# Edits to a nanobody against Xylella fastidiosa single-stranded DNA-binding protein

The target was the single-stranded DNA-binding protein of Xylella fastidiosa.

Target sequence: MSIVRVKDTVLIERSVNTKMGPQVFREQRASVVMGGAYETVFNLKLGTDPLYFTGDYLIHPDSYGTDDYGNLVLRRIKLISLSSALKEFASKESVSLVSSKVA

Starting nanobody, numbered sequentially along the chain: QLQLQESGPGLVKPSETLSLTCTVSGGSLLRYYDLWGWIRQPPGKGLEWIGHIQSSGRTYYNPSLENRVTISVDTSKNQFSLKLSSVTAADTAVYYCARVSFDPFSDDYSEYRGQGTLVTVSS

Folding the sequences together gives this model.
Amino acid sequence: MSIVRVKDTVLIERSVNTKMGPQVFREQRASVVMGGAYETVFNLKLGTDPLYFTGDYLIHPDSYGTDDYGNLVLRRIKLISLSSALKEFASKESVSLVSSKVA
Amino acid sequence: QLQLQESGPGLVKPSETLSLTCTVSGGSLLRYYDLWGWIRQPPGKGLEWIGHIQSSGRTYYNPSLENRVTISVDTSKNQFSLKLSSVTAADTAVYYCARVSFDPFSDDYSEYRGQGTLVTVSS
Repeated sequence: MSIVRVKDTVLIERSVNTKMGPQVFREQRASVVMGGAYETVFNLKLGTDPLYFTGDYLIHPDSYGTDDYGNLVLRRIKLISLSSALKEFASKESVSLVSSKVA
Repeated sequence: QLQLQESGPGLVKPSETLSLTCTVSGGSLLRYYDLWGWIRQPPGKGLEWIGHIQSSGRTYYNPSLENRVTISVDTSKNQFSLKLSSVTAADTAVYYCARVSFDPFSDDYSEYRGQGTLVTVSS
């Protein structure tokens, strides 16, 4: 299971130039726990969201979408804390909620 | 199978407003961090970016044009548009609409560009 770990609350702002002008990213350093002791560090794109507190998270279902060909893709990564994920899963334990399609 | 198609008048009088529409098919204007915008190429010159709009409504315009440029979105028609006011002969160019789509895990991006439409400003 992939855990996302946040170890600090430092906002990173950076600009990337494109052929149509700049894109400005608000980011936060995070890592994916790769099993065992290894972690892969990445910058989490925040958009307009506030910084995450330090802690361990799962990838929120809102992070996923489909491309123009119907393939499942990871769009913008959003996080949900382990406690919030367990609470939400417990409230939706019915078979119909587990089998429901996410739009 | 994303397609971008420019439409609008090919001839515009000086001092009037140049108005173009880009119709998007095979894609959505609502994707996070995609940039939807306009670039142009005057005859015999290089490409010049005009500006872009994001799904959030945030815009960035080329400072050399910003007082004359408005870019807007009509999500009901899956279209976005350019208005460039107070045109002169210097605004004669091939106008392209385009999408810049960022990779979710890196700073890499791809550009999808329409075929372009010539707009001539002539008295």

All structures, and all gains, losses and neutral effects, were computed rather than measured.

## G27Y/R31F/Q54Y

The complex with the binder bearing G27Y/R31F/Q54Y was predicted to be looser than with the starting design, the first template. In the binder's CDR1, Gly27 had made no stable contact and Arg31 had sat near the like charge of target Arg75. In CDR2, Gln54 had grazed target Gln23. The mutant could not be placed reliably, and these sparse contacts did not explain the loss.

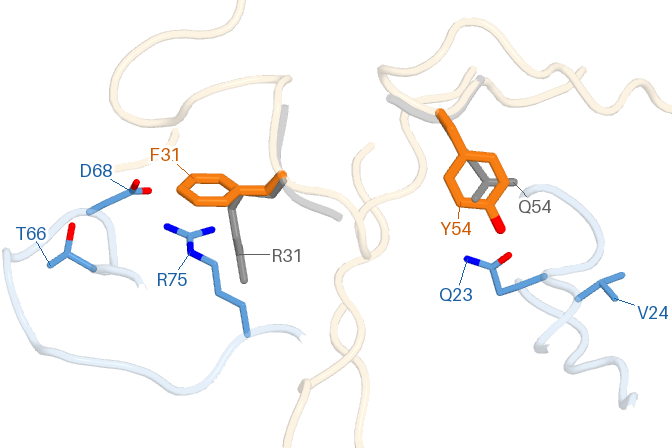
R31F/Q54Y overlaid on the template's pose near target Gln23 and Arg75, with old side chains gray, new ones orange and target residues blue. In every panel, a dashed line is a polar contact in that particular model; the discussion ignores those that don't recur across predictions.

## G37F

The modelled grip of the G37F mutant loosened. Gly37 in CDR1 had lightly touched target Met20. No dependable pose emerged with phenylalanine, whose rigid ring may have lacked room there.

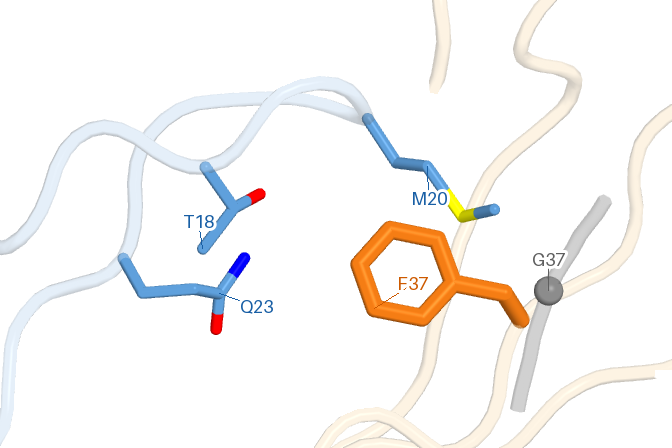
G37F beside target Thr18, Met20 and Gln23.

## H52A/S106Y

As a result of H52A/S106Y, predicted affinity was neither gained nor lost. His52 in CDR2 had rested against target Met20 and Gly21 and hydrogen-bonded to the Pro22 backbone; alanine kept only the Met20 contact. In CDR3, Tyr106 lost serine's faint contact with target Lys45. The binder shifted, bringing its Tyr32 onto target Phe25, Lys45 and the Arg26 backbone, perhaps in compensation.

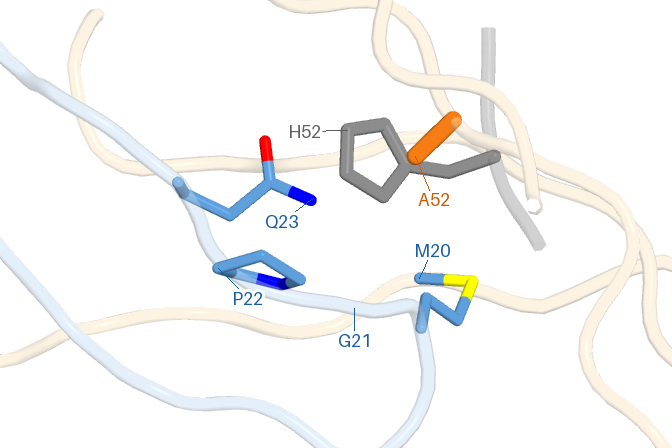
H52A beside target Met20, Gly21 and Pro22.

## G37I/S106Y/Y109Q

Binding-wise, the G37I/S106Y/Y109Q mutant was predicted to be essentially unchanged. Binder Ile37 only brushed target Met20, so glycine was not indispensable, and Tyr106 found no lasting partner. In CDR3, Gln109 traded tyrosine's contact with target Thr18 for packing against Val16 and a hydrogen bond to the Asn17 backbone. The pose moved, with binder Tyr32 gaining contacts and His52 losing some.

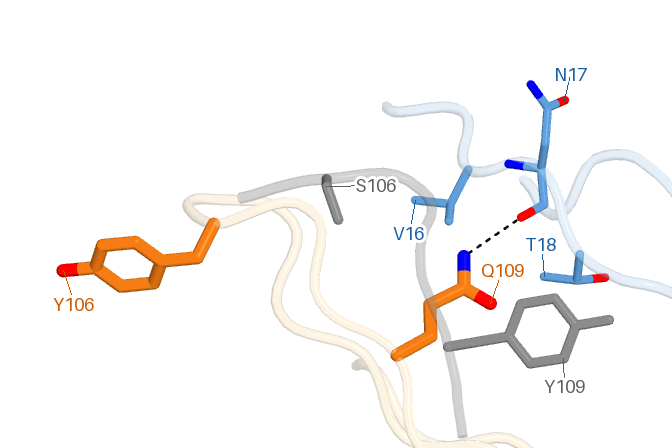
Y109Q/S106Y with target Val16, Asn17 and Thr18, the template overlaid on the new pose.

## Y32E/Q54S

The complex with the Y32E/Q54S binder was predicted to be tighter than with the template. Tyr32 in CDR1 had lain against target Gly47 and Arg76. Glutamate kept the Arg76 packing and added a salt bridge to it, while Ser54 gave up a marginal contact with target Gln23. Binder His52 also gained a hydrogen bond to the target's Met20 backbone. Charge pairing plausibly helped, though neither edit was tested alone. This mutant became the template.

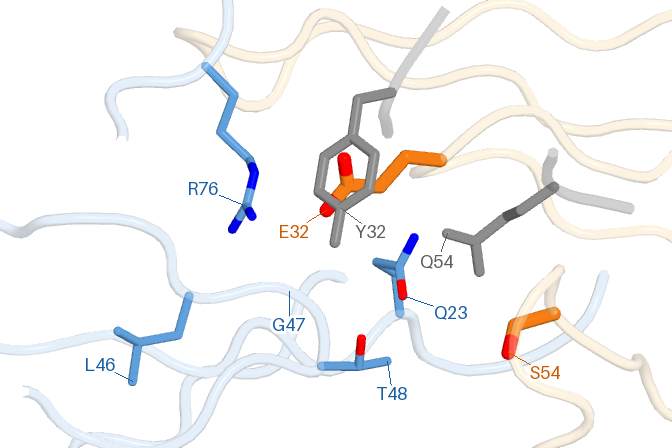
Y32E/Q54S with target Gln23, Gly47 and Arg76.

## Y33F/A98Y/Y109F

The computed grip of the Y33F/A98Y/Y109F mutant loosened sharply, and its pose was uncertain. Tyr33 in CDR1 had contacted target Phe25, Lys45 and Arg76. In CDR3, Ala98 had touched target Met20, and Tyr109 had met target Thr18 and hydrogen-bonded to the Asn17 backbone. Crowding at position 98 or removal of the tyrosine hydroxyls could have been responsible.

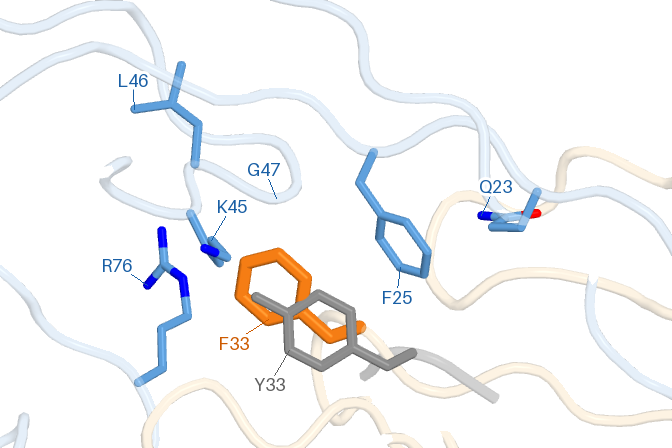
Y33F among target Phe25, Lys45 and Arg76.

## F102Y

As a result of F102Y, predicted affinity was lost. Phe102 in CDR3 had nestled among target Val16, Thr18, Gln23 and Phe25, whereas the mutant had no reliable placement. The edit added only a hydroxyl, suggesting that this partly nonpolar patch offered it too little space or no hydrogen-bond partner.

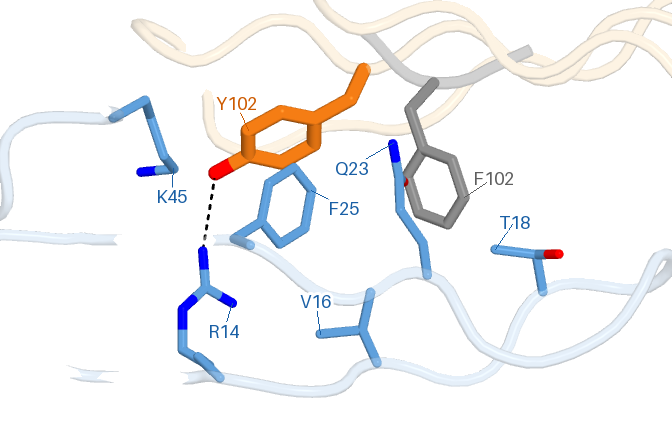
F102Y among target Val16, Thr18, Gln23 and Phe25.

## E111M

In predicted binding, the E111M mutant was about unchanged. Glu111 in CDR3 had only skimmed target Lys19 in this template, so there was little charge pairing to lose. Methionine packed against that lysine, whose long hydrocarbon stem can suit a nonpolar neighbour. Hydrogen bonds appeared elsewhere while some packing disappeared, and the template was retained.

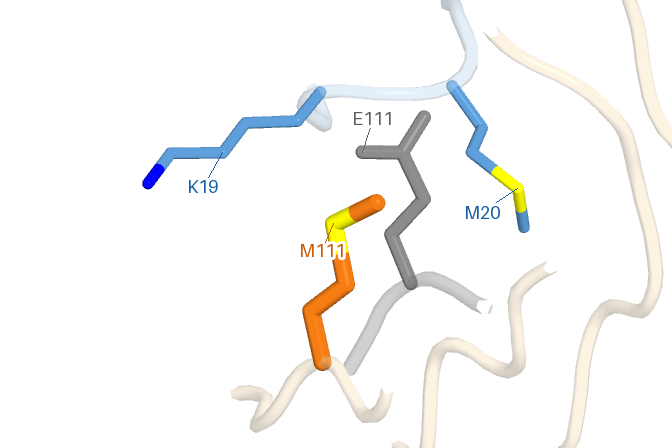
E111M beside target Lys19 and Met20.

## F105E

The complex with the F105E binder was expected to be looser than with the template. Phe105 in CDR3 had leaned on target Leu74, Arg75 and Ile77. Glutamate gave no trustworthy pose. Despite the nearby arginine, a carboxylate was probably a poor match for the two aliphatic side chains.

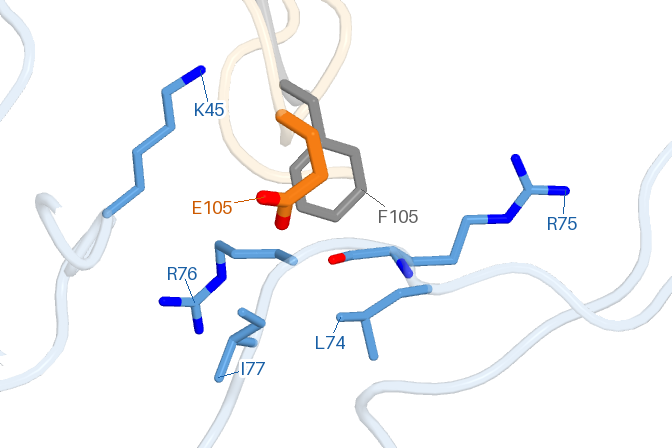
F105E near target Leu74, Arg75 and Ile77.

## F105M/S106N/D107Y

The modelled grip of the F105M/S106N/D107Y mutant loosened greatly, leaving its placement unresolved. These CDR3 edits removed the Phe105 ring, altered the lightly engaged Ser106, and replaced Asp107, which had formed a salt bridge with target Arg14 and touched Val16. Giving up aromatic packing and a charge pair together may explain the size of the drop.

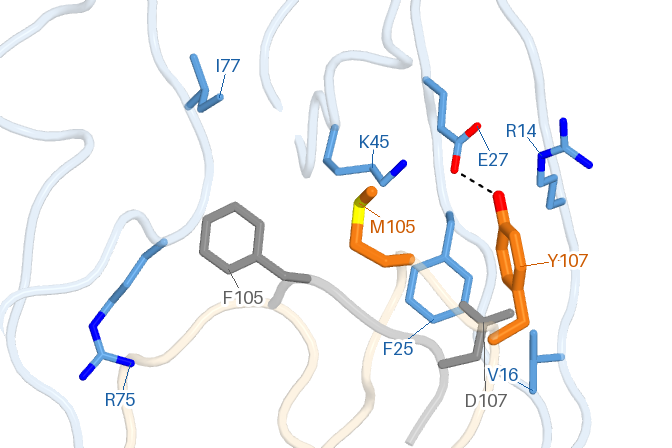
D107Y/F105M with target Arg14, Val16, Arg75 and Ile77.

## L35T/Y109N

With L35T/Y109N, much predicted affinity was lost. Leu35 in CDR1 had packed against target Gln23, and binder Tyr109 had engaged target Asn17 and Thr18. The shorter, polar replacements may have failed to cover these surfaces, though there was no dependable structure to check.

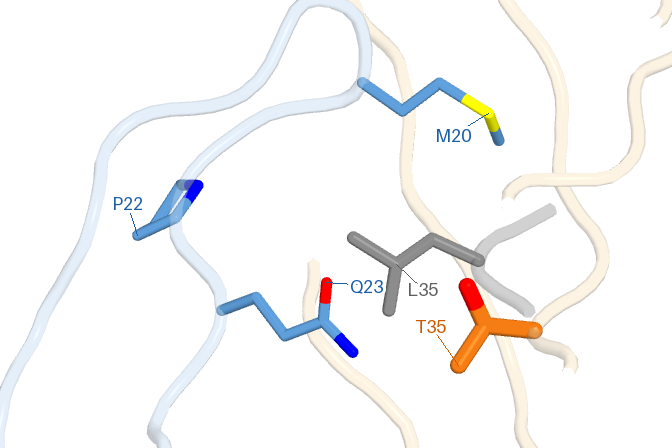
L35T near target Met20, Pro22 and Gln23.

## Y33Q/D103S/E111M

Binding-wise, the Y33Q/D103S/E111M mutant was predicted to be improved. Binder Gln33 abandoned tyrosine's contacts with target Phe25, Lys45 and Arg76. In CDR3, however, Ser103 made a backbone hydrogen bond with target Lys45, where aspartate had lacked a steady partner. Met111 only grazed target Lys19.

Binder Ser106 and Tyr109 also gained backbone-mediated hydrogen bonds with target Lys45 and Lys19, respectively. CDR3 may thus have seated better, outweighing contacts lost at target Thr18 and Met20. E111M alone had been neutral, but the other edits could not be separated. All three entered the template.

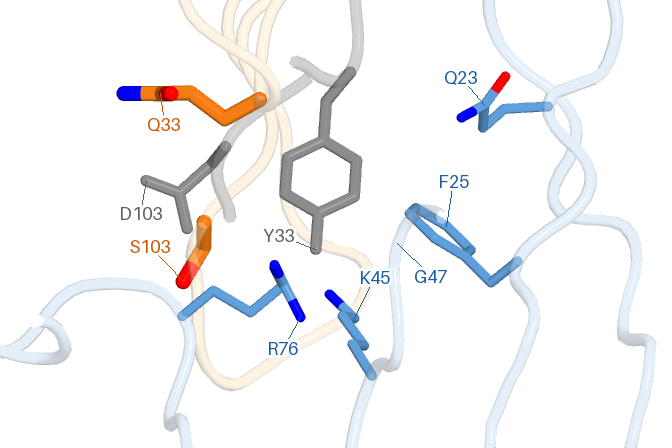
Y33Q/D103S with target Phe25, Lys45 and Arg76.

## E32Y

The complex with the E32Y binder was predicted to be tighter than with the template. The restored tyrosine gave up the salt bridge to target Arg76 but packed against both Arg75 and Arg76, whose flat charged groups can suit an aromatic ring. Binder Gln33 now touched target Lys45 and hydrogen-bonded to its backbone, and binder Leu2 reached target Asp68.

Glutamate had earlier been part of a gain, so the preference at position 32 may have depended on neighbours such as residue 33, or that gain may have come from Q54S. Tyr32 was carried forward.

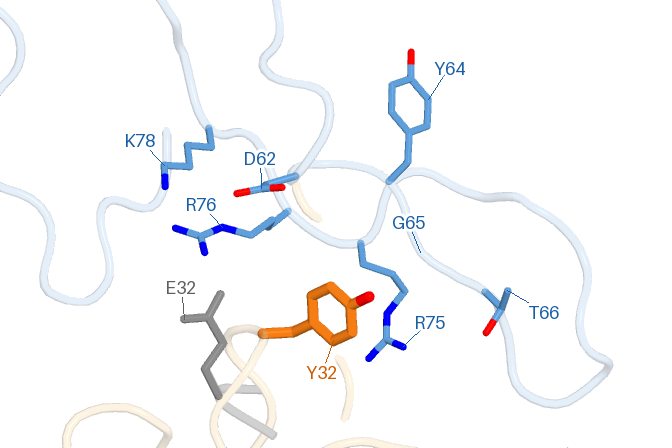
E32Y beside target Arg75 and Arg76.

## H52S

The computed grip of the H52S mutant neither tightened nor loosened appreciably. Serine replaced histidine's contacts along target Met20 to Pro22 with a hydrogen bond to the Met20 backbone. Binder framework residue Trp49 bonded to that backbone too, while leaving target Pro22. The exchange seemed roughly even, and the template kept His52.

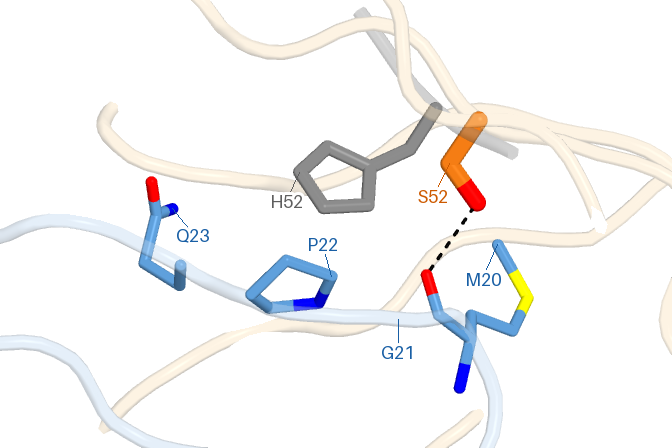
H52S beside target Met20, Gly21 and Pro22.

## Y32T/L35R/G37A

As a result of Y32T/L35R/G37A, predicted affinity fell steeply, and no convincing pose remained. These CDR1 edits took the ring away from target Arg75 and Arg76, put a charge where leucine had met target Gln23, and added a methyl near target Met20. Since isoleucine had been tolerated at position 37, the first two were the likelier causes.

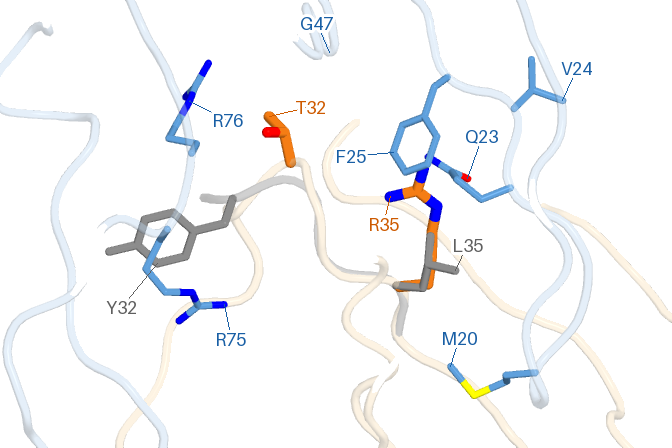
L35R/Y32T overlaid on the template's pose near target Gln23, Arg75 and Arg76.

## L35F/Y60V/D107Q

In predicted binding, the L35F/Y60V/D107Q mutant was severely impaired. The edits enlarged the binder residue facing target Gln23, removed a CDR2 ring from target Pro22 and Val24, and neutralized the partner of target Arg14. Any relief of repulsion between binder Asp107 and target Glu27 was apparently insufficient. The new contacts could not be modelled reliably, and no single edit could be blamed.

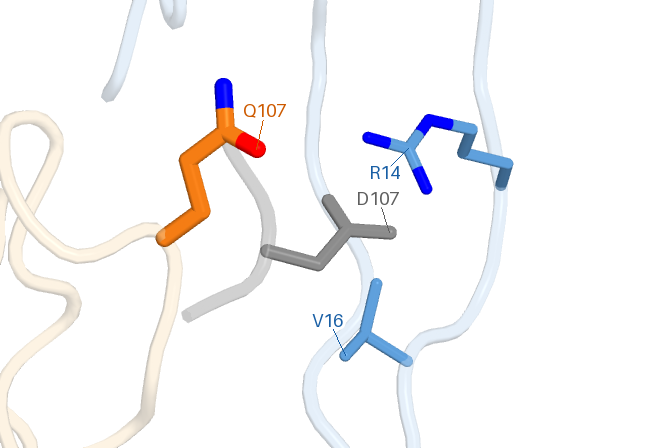
D107Q overlaid on the template's pose near target Arg14 and Val16.

## The final design

The best design was the E32Y mutant, which differed from the start by Y33Q/Q54S/D103S/E111M. It was predicted to bind far better than the start, and its interface was modelled with moderate confidence.

Final sequence: QLQLQESGPGLVKPSETLSLTCTVSGGSLLRYQDLWGWIRQPPGKGLEWIGHISSSGRTYYNPSLENRVTISVDTSKNQFSLKLSSVTAADTAVYYCARVSFSPFSDDYSMYRGQGTLVTVSS

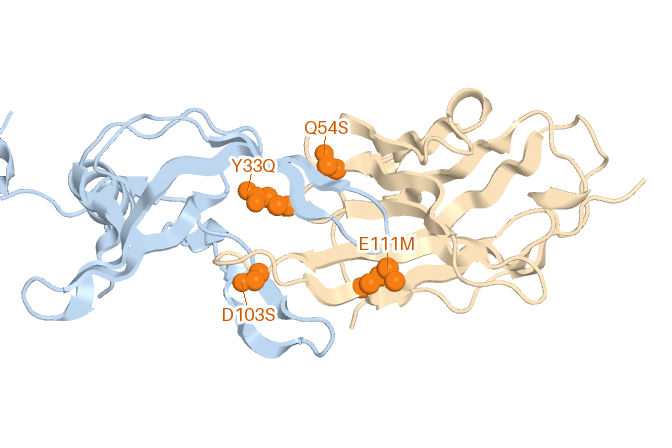
The final complex, with the target pale blue, the binder pale orange and side chains differing from the start as orange spheres.

## What the predictions favored

The clearest preferences lay in the binder's CDR3: phenylalanine at 102 against target Thr18, Gln23 and Phe25, and another at 105 against target Phe42, Leu74 and Ile77. Combined edits suggested keeping an acid at 107 for target Arg14, leucine at 35 for target Gln23, and tyrosine at 60 for target Pro22 and Val24. Binder Gln33 and Ser103, both hydrogen-bonding with target Lys45, were favored as a set with Met111, and in that setting position 32 preferred tyrosine against the target's arginines.

Binder positions 52 and 111 were tolerant. The predictions argued against a hydroxyl on the ring at 102, an acid at 105 and phenylalanine at 37, and less directly against bulk at 98 beside target Met20.